A nanobody against a YCII-related domain-containing protein

The binder covers a largely helical surface of a YCII-related domain-containing protein from Burkholderiales. One stretch of that surface is rich in alanine, and the other mixes aromatic and aliphatic side chains with glutamates. Every structure and outcome here is a prediction, with no measured affinity behind it.

Target sequence: MEFVLAFQQPPNVYETYADLLKGQQVSLAWKQYMGALAAAGVMRAGRQLDPRNASTVRVRDGQRQGQDGPSPDAHALFGGFVVINVETQAEALHWAELNPNSSAGYTEVIPVLTIIHA

Starting nanobody: EVQLVESGGGLVQAGGSLRLSCAASGSISSANMVGWYRQAPGKQRVVVASILNSGSILYSNSVKGRFTISRDNAKNTVYLQMNSLKPEDTAVYYCWLLGPGWEDYWGQGTQVTVSS

Backbone model:
């Protein structure tokens, strides 16, 4: 079964990451976390993201609306994701409990639809 | 650097029991994960049981209720008690440790063979 693990961070975490050394440590932790998934044989894909430099676009009444930054409704920033292939949701939750960035965030475990995306 | 040494494997009849041990050369108390994986001939290595730093424990569905993972932090040792063994449990069993810096360590493996 495939799951997306979506790692969400509170915006204030990124205030402490303005330090270059702390930013490098976070990127290393991401690479190492993905390496651990690969060593366990479950890794399919993954990317660390830069949500502070995101843009948001929507269409309302036929009009494109855009802004710099993440959605104004977001309570957390989307810091990265992995796609894993495991036998059970319990295995996916087991990996999701480990946080490669900080303990202040959370992880959404989202099963991948297999038929709709054909 | 951590070295992992498994022991306790062997040949056993179906319905029998074995206890695997994994001695670590360093501390396991700070590890992100300690666990047991197995690889049957011609198959990929898969999880059997795992303990996170939080104390949360995972068992694969195929071993749940039959196998028990435990650890002794004072001895830097991880155990796998395997009861009600089946021929399908035949594999090389590997100890795995994910250190606090996310460095992964594998043991050399111990063979478990369950005869019918």
């Amino acid at each position: 079964m495939e799951f997306v693990l979506a790692f969400q961070q509170p915006p204030n975490v990124y205030e402490t990451y303005a330090d270059l050394l702390k930013g490098q440590q976070v990127s290393l932790a991401w690479k190492q976390y993905m390496g651990a998934l690969a060593a366990a044989g479950v890794m399919r894909a993954g990317r660390q993201l830069d949500p502070r430099n995101a843009s948001t676009v929507r269409v309302r009444d036929g009009q494109r609306q855009g802004q710099d930054g993440p959605s104004p409704d977001a309570h957390a920033l989307f810091g990265g994701f992995v796609v894993i292939n495991v036998e059970t949701q319990a295995e996916a939750l087991h990996w999701a409990e480990l946080n490669p960035n900080s303990s202040a965030g959370y992880t959404e475990v989202i099963p991948v639809l297999t038929i709709i995306h054909a | 650097e951590v070295q992992l040494v498994e022991s306790g494997g062997g040949l056993v009849q179906a319905g029998g029991s074995l206890r695997l041990s994994c001695a670590a050369s360093g501390s396991i108390s700070s590890a992100n994960m300690v666990g047991w994986y197995r690889q049957a001939p011609g198959k990929q290595r898969v999880v059997v049981a795992s303990i996170l730093n939080s104390g949360s424990i995972l068992y694969s569905n195929s071993v749940k209720g039959r196998f028990t993972i435990s650890r002794d932090n004072a001895k830097n040792t991880v155990y796998l008690q395997m009861n009600s063994l089946k021929p399908e449990d035949t594999a090389v069993y590997y100890c795995w440790l994910l250190g606090p810096g996310w460095e992964d360590y594998w043991g050399q493996g111990t063979q478990v063979t369950v005869s019918s």

Residues are numbered sequentially along each chain, not by an antibody scheme. Each trial makes one mutation in the working design, the best so far, and is compared with it.

Trial 1 is G101E in CDR3, where the binder's Gly101 forms a backbone hydrogen bond to target Gln32. The mutation is predicted to favor binding and enters the working design. Glu101 keeps the same bond and adds no contact, so the contacts leave the gain unexplained.

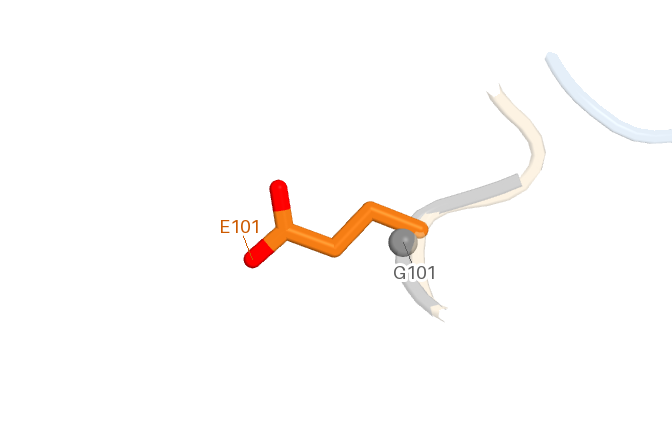
G101E, with the old residue gray and the new one orange; target residues, blue in the close-ups, are too distant to be drawn here. Throughout, dashed lines are the polar contacts of just the one model drawn; some don't hold up in repeat predictions, and the text doesn't count them.

Trial 2, M33Q, replaces a CDR1 methionine that rests against target Trp95 and Leu98. Per the model, it probably lowers affinity sharply. No reliable placement of the binder emerges. Glutamine is similar in length, so the likely problem is a polar amide on a hydrophobic patch.

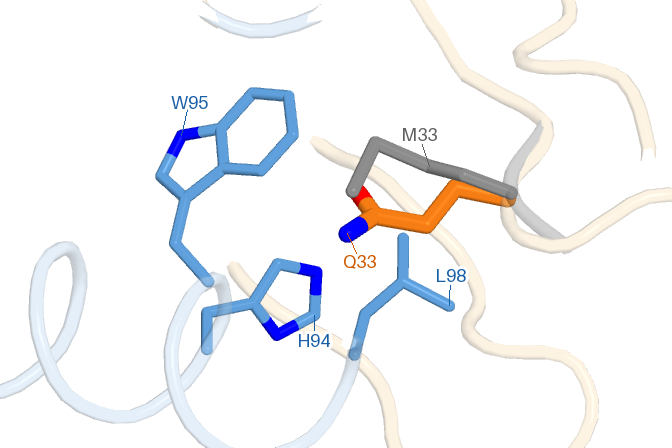
M33Q laid onto the earlier design's pose, with target His94, Trp95 and Leu98.

Trial 3 is L58K in CDR2, where the leucine lies across target Ala90, Glu91 and His94. Judged against the working design, it confers greatly diminished predicted binding. The complex is uncertain. Lysine might in principle pair with Glu91, but that apparently cannot replace leucine's nonpolar packing.

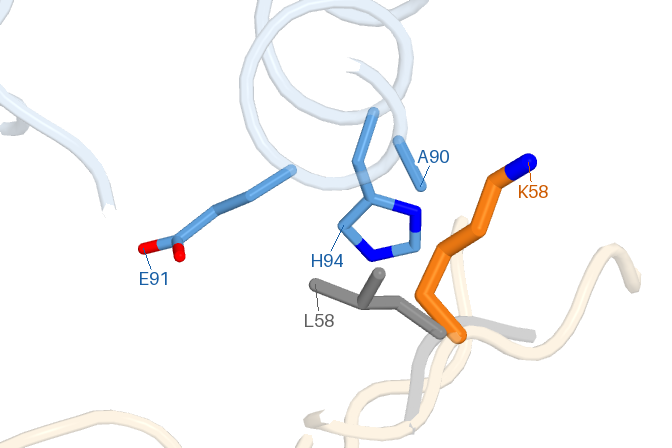
L58K laid onto the earlier design's pose, with target Ala90, Glu91 and His94.

Trial 4, E101L, changes the glutamate whose backbone bonds to target Gln32. The model indicates impaired binding and gives no dependable pose. Leucine could offer the same backbone bond, so the side chain seems to matter, perhaps because this position suits a water-exposed group.

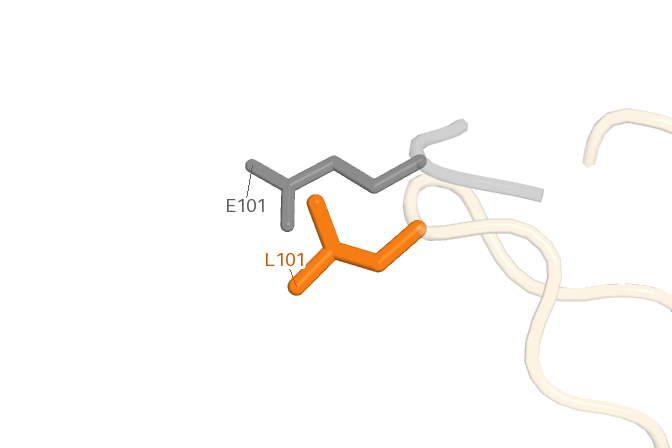
E101L, with no target residue near enough to be drawn.

Trial 5 is L98Y, at the binder's CDR3 leucine that touches target Ala36. The predicted hold on the target is much looser. The binder finds no convincing position, possibly because a rigid ring needs more room than this part of the helix leaves.

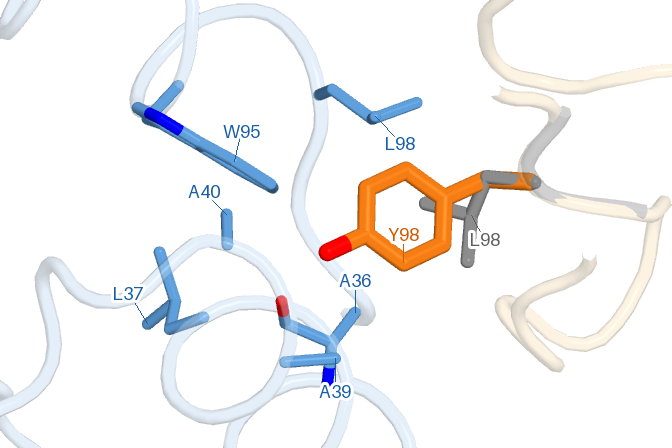
L98Y laid onto the earlier design's pose, with target Ala36, Leu37, Ala39, Ala40, Trp95 and Leu98.

Trial 6, N32L, alters a CDR1 asparagine in contact with target Leu98. The computation suggests it may make the binder more potent, and it is carried forward. The binder's Leu32 meets the same residue, and a nonpolar side chain is plausibly a better neighbor for it than an amide of similar size.

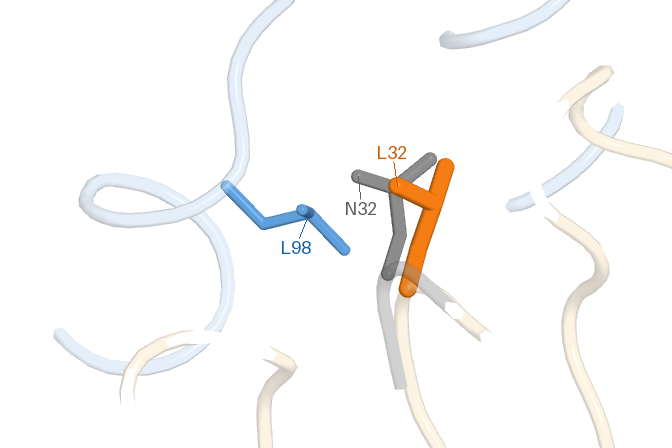
N32L beside target Leu98.

Trial 7 is L58Y, again at the leucine covering target Ala90, Glu91 and His94. Its predicted influence on binding is about neutral, so leucine stays. Tyr58 keeps those contacts and adds a hydrogen bond to Glu91, while the binder's Ser50 loses its packing against His94. The gain and loss may roughly cancel.

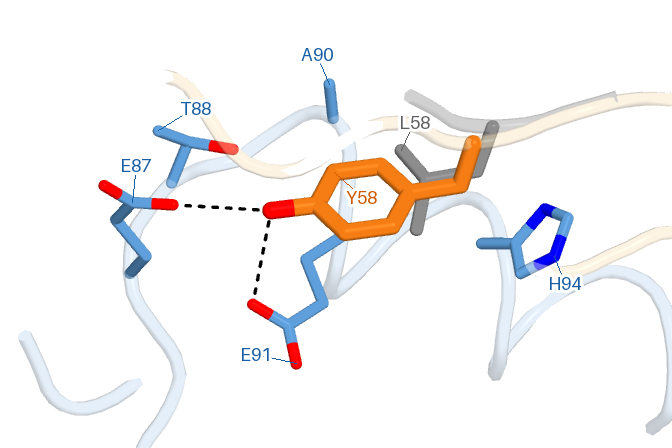
L58Y with target Glu87, Thr88, Ala90, Glu91 and His94.

Trial 8, L58G, removes that leucine's side chain from target Ala90, Glu91 and His94. According to the model, affinity probably falls steeply. No trustworthy complex forms. Glycine leaves the patch uncovered and makes the backbone more flexible, and either could contribute.

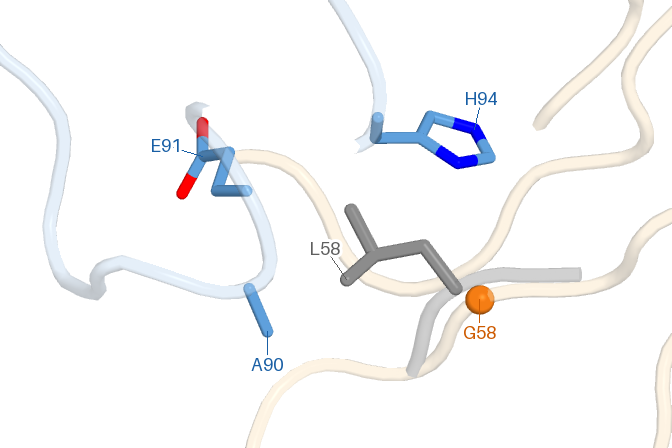
L58G laid onto the earlier design's pose, with target Ala90, Glu91 and His94.

Trial 9 is D104E in CDR3, where the aspartate sits against target Ala39. Relative to the working design, predicted binding is diminished. Glu104 still reaches Ala39, but the binder's Glu101 loses its backbone bond to target Gln32. The longer acid may shift the loop while offering nothing useful to an alanine.

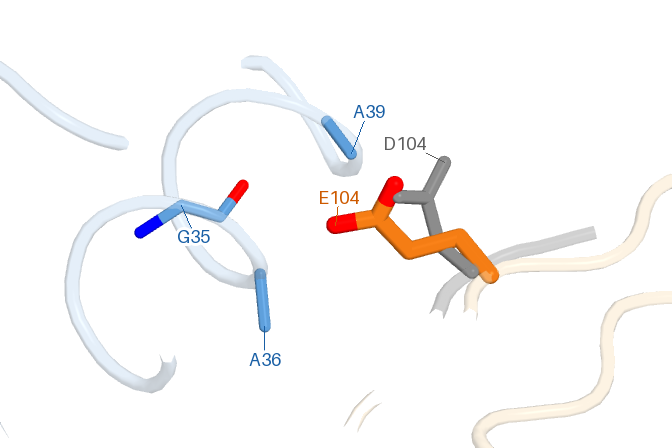
D104E with target Gly35, Ala36 and Ala39.

Trial 10, L98F, returns to the binder leucine on target Ala36. The model points to severely impaired binding, with the pose unresolved. Phenylalanine fares like tyrosine despite lacking the hydroxyl, which suggests that the ring itself fits poorly.

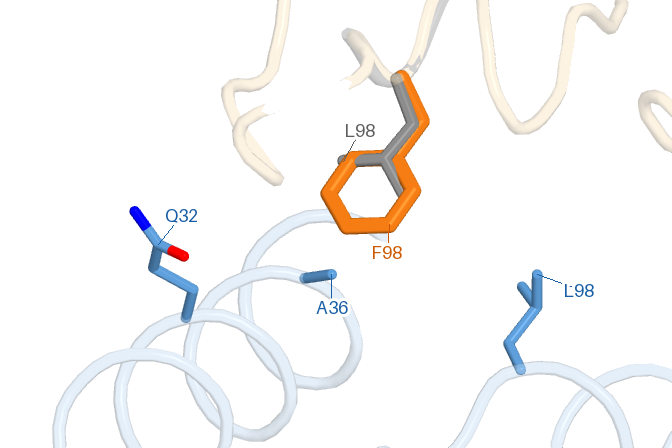
L98F with target Gln32, Ala36 and Leu98.

Trial 11 is E101R, reversing the charge of the residue whose backbone bonds to target Gln32. The computed grip is far looser, and the binder cannot be placed with confidence. Glutamate outperforms glycine, leucine and arginine here, so negative charge may help, although no contact shows how.

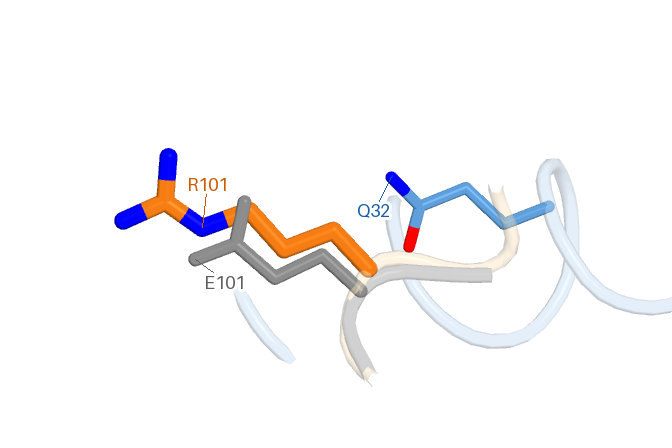
E101R near target Gln32.

Trial 12, L32F, enlarges the CDR1 leucine that touches target Leu98. It is predicted to leave the binder much less potent, and the docking is unreliable. Since leucine also beats asparagine, this position seems to need a nonpolar side chain of modest size.

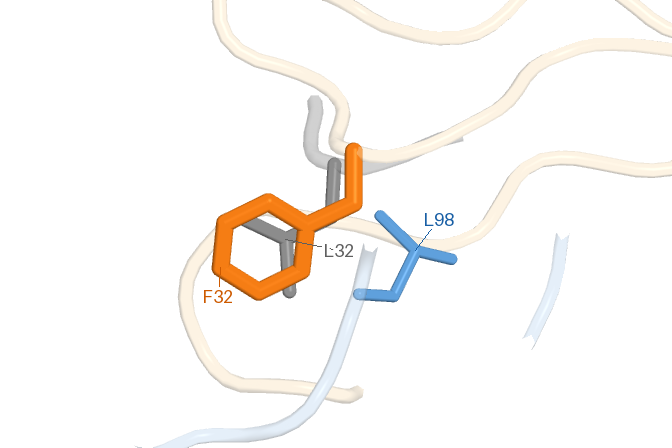
L32F beside target Leu98.

Trial 13 is D104P, replacing the aspartate against target Ala39. The mutation is computed to favor binding and joins the working design. Pro104 keeps the Ala39 contact, and the binder's Trp96 trades target Trp95 for Ala39 and Ala40. Unlike either acid, proline offers a nonpolar ring to the alanine, and it may also steady CDR3.

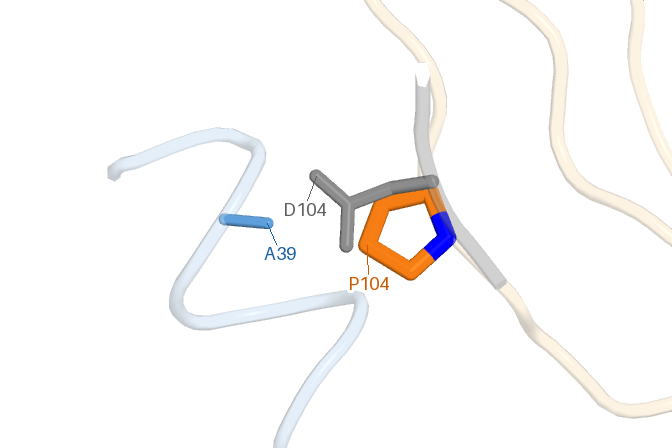
D104P beside target Ala39.

Trial 14, S56Y, changes a CDR2 serine that at this stage only grazes target His94 and Glu97. Per the model, it probably reduces affinity drastically. No credible pose results. A light contact need not mean spare room, and the ring may crowd the helix or disturb CDR2.

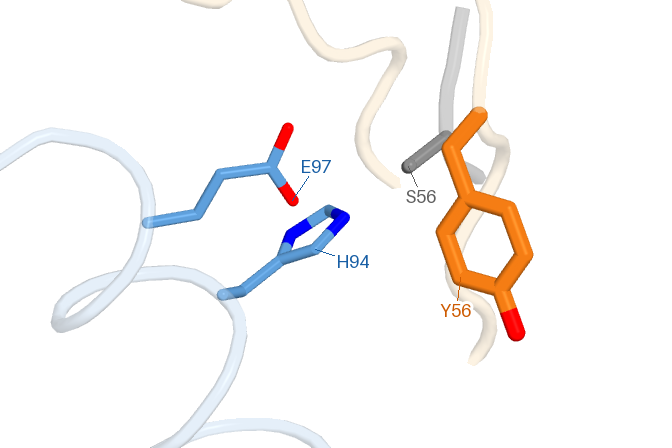
S56Y laid onto the earlier design's pose, with target His94 and Glu97.

Trial 15 is S50A, at the CDR2 serine that hydrogen-bonds to target His94. Against the working design, predicted binding is greatly diminished, and the binder's placement becomes doubtful. Only the hydroxyl is removed, which suggests that its bond to the histidine is an important anchor.

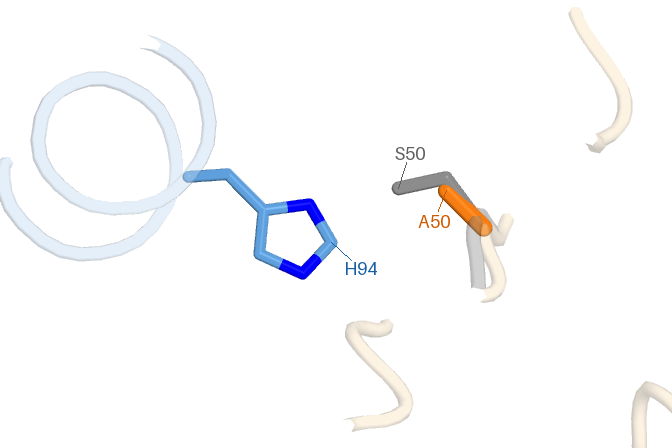
S50A laid onto the earlier design's pose, with target His94.

Trial 16, W102Y, replaces a CDR3 tryptophan that contacts target Ala29, Gln32, Tyr33 and Pro100 and hydrogen-bonds to the backbone of target Leu98. The model indicates improved binding, and the mutation is kept. Tyr102 retains Gln32, Tyr33 and the hydrogen bond, but exchanges Ala29 and Pro100 for packing against target Ala36 and Leu98. The smaller ring may settle more snugly between the helical stretches.

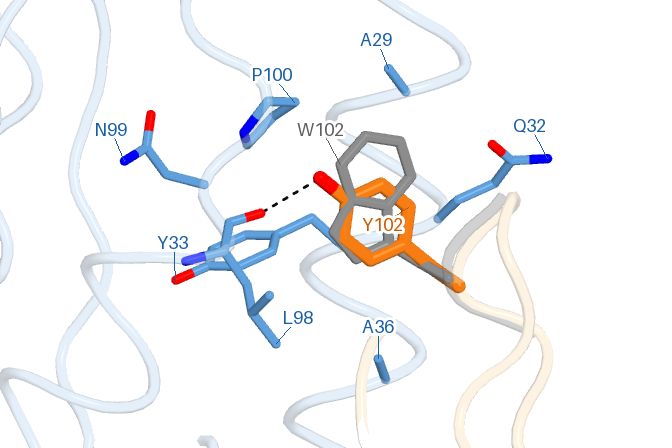
W102Y with target Ala29, Gln32, Tyr33, Ala36, Leu98, Asn99 and Pro100.

Trial 17 is S50D, at the serine that both bonds to and presses against target His94. The modelled hold is much looser. Asp50 only brushes the histidine, and the bond is gone. Together with the alanine result, this suggests a need for a small neutral hydroxyl, which a carboxylate cannot imitate.

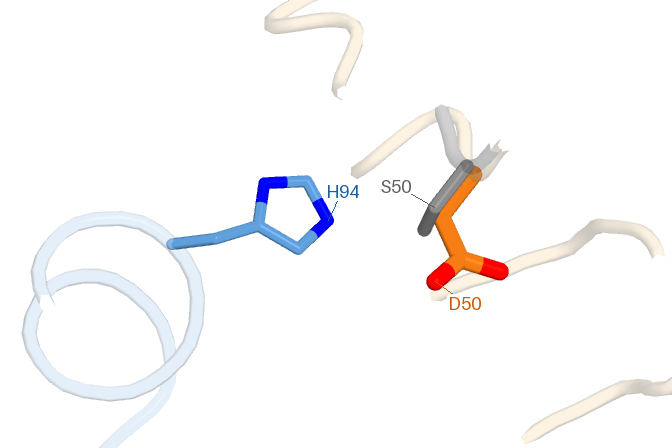
S50D beside target His94.

Trial 18, L58V, shortens the leucine on target Ala90, Glu91 and His94. The prediction is that it may make the binder less potent. Val58 keeps those partners, but the surroundings shift. The binder's Ser56 moves its hydrogen bond from target Glu97 to His94, and its Ser50 stops packing against His94. Its Ser60 gains a bond to target Glu87, and its Trp96 exchanges target Ala39 for Trp95. Valine may be too short to preserve the fit that leucine supports.

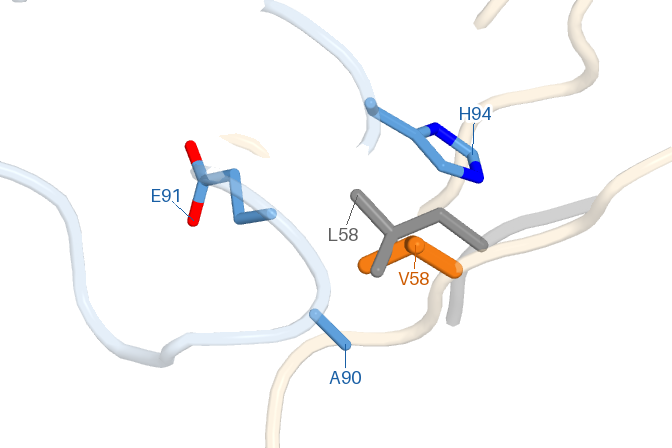
L58V with target Ala90, Glu91 and His94.

Trial 19 is L98N, at the binder leucine against target Ala36. It is predicted to disfavor binding strongly. Asn98 makes only faint contact with target Ala36 and Trp95. With both aromatic variants also faring badly, the site appears to need leucine's nonpolar character as well as its shape.

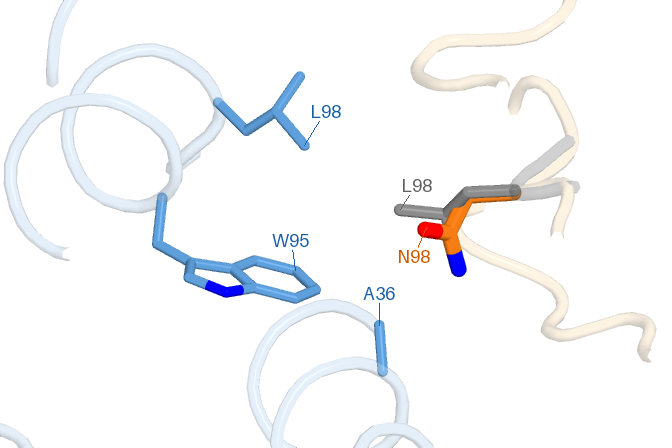
L98N with target Ala36, Trp95 and Leu98.

The best design is the one from trial 16, carrying N32L, G101E, W102Y and D104P. It has a confidently modelled interface and is predicted to bind far better than the starting nanobody.

Final sequence: EVQLVESGGGLVQAGGSLRLSCAASGSISSALMVGWYRQAPGKQRVVVASILNSGSILYSNSVKGRFTISRDNAKNTVYLQMNSLKPEDTAVYYCWLLGPEYEPYWGQGTQVTVSS

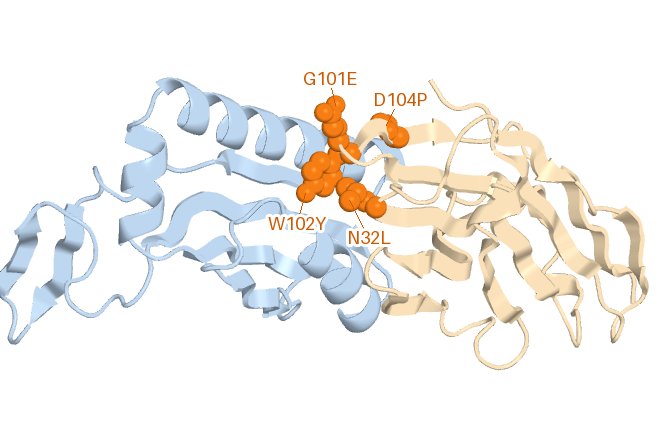
The final complex, with the target pale blue, the binder pale orange and the side chains that differ from the start as orange spheres.

On the target helix around His94, the predictions favor nonpolar cover combined with small hydroxyls. The binder's Met33 lies on Trp95 and Leu98, while its Leu58 covers Ala90, Glu91 and His94, a job tyrosine does about as well. Its Ser50 bonds to His94, and its Ser56 to Glu97. The binder's Val47, Leu52 and Ser54 also engage this helix but are untested.

On the alanine-rich stretch, the predictions favor close, mostly nonpolar packing: the binder's Leu98 on Ala36, Pro104 on Ala39, and Tyr102 reaching from Gln32, Tyr33 and Ala36 across to target Leu98. The binder's Trp96 on Ala39 and Ala40, and its Trp106 bonded to the Ala39 backbone, complete this side but are also untested. Leucine at binder position 32 and glutamate at 101 are favored, although neither is among the final design's main contacts.

In the binder, the predictions argue against aromatic rings at 32, 56 and 98, amides at 32, 33 and 98, and acids at 50 and 104. They also disfavor losing the hydroxyl at 50, lysine or shorter side chains at 58, and leucine or arginine at 101.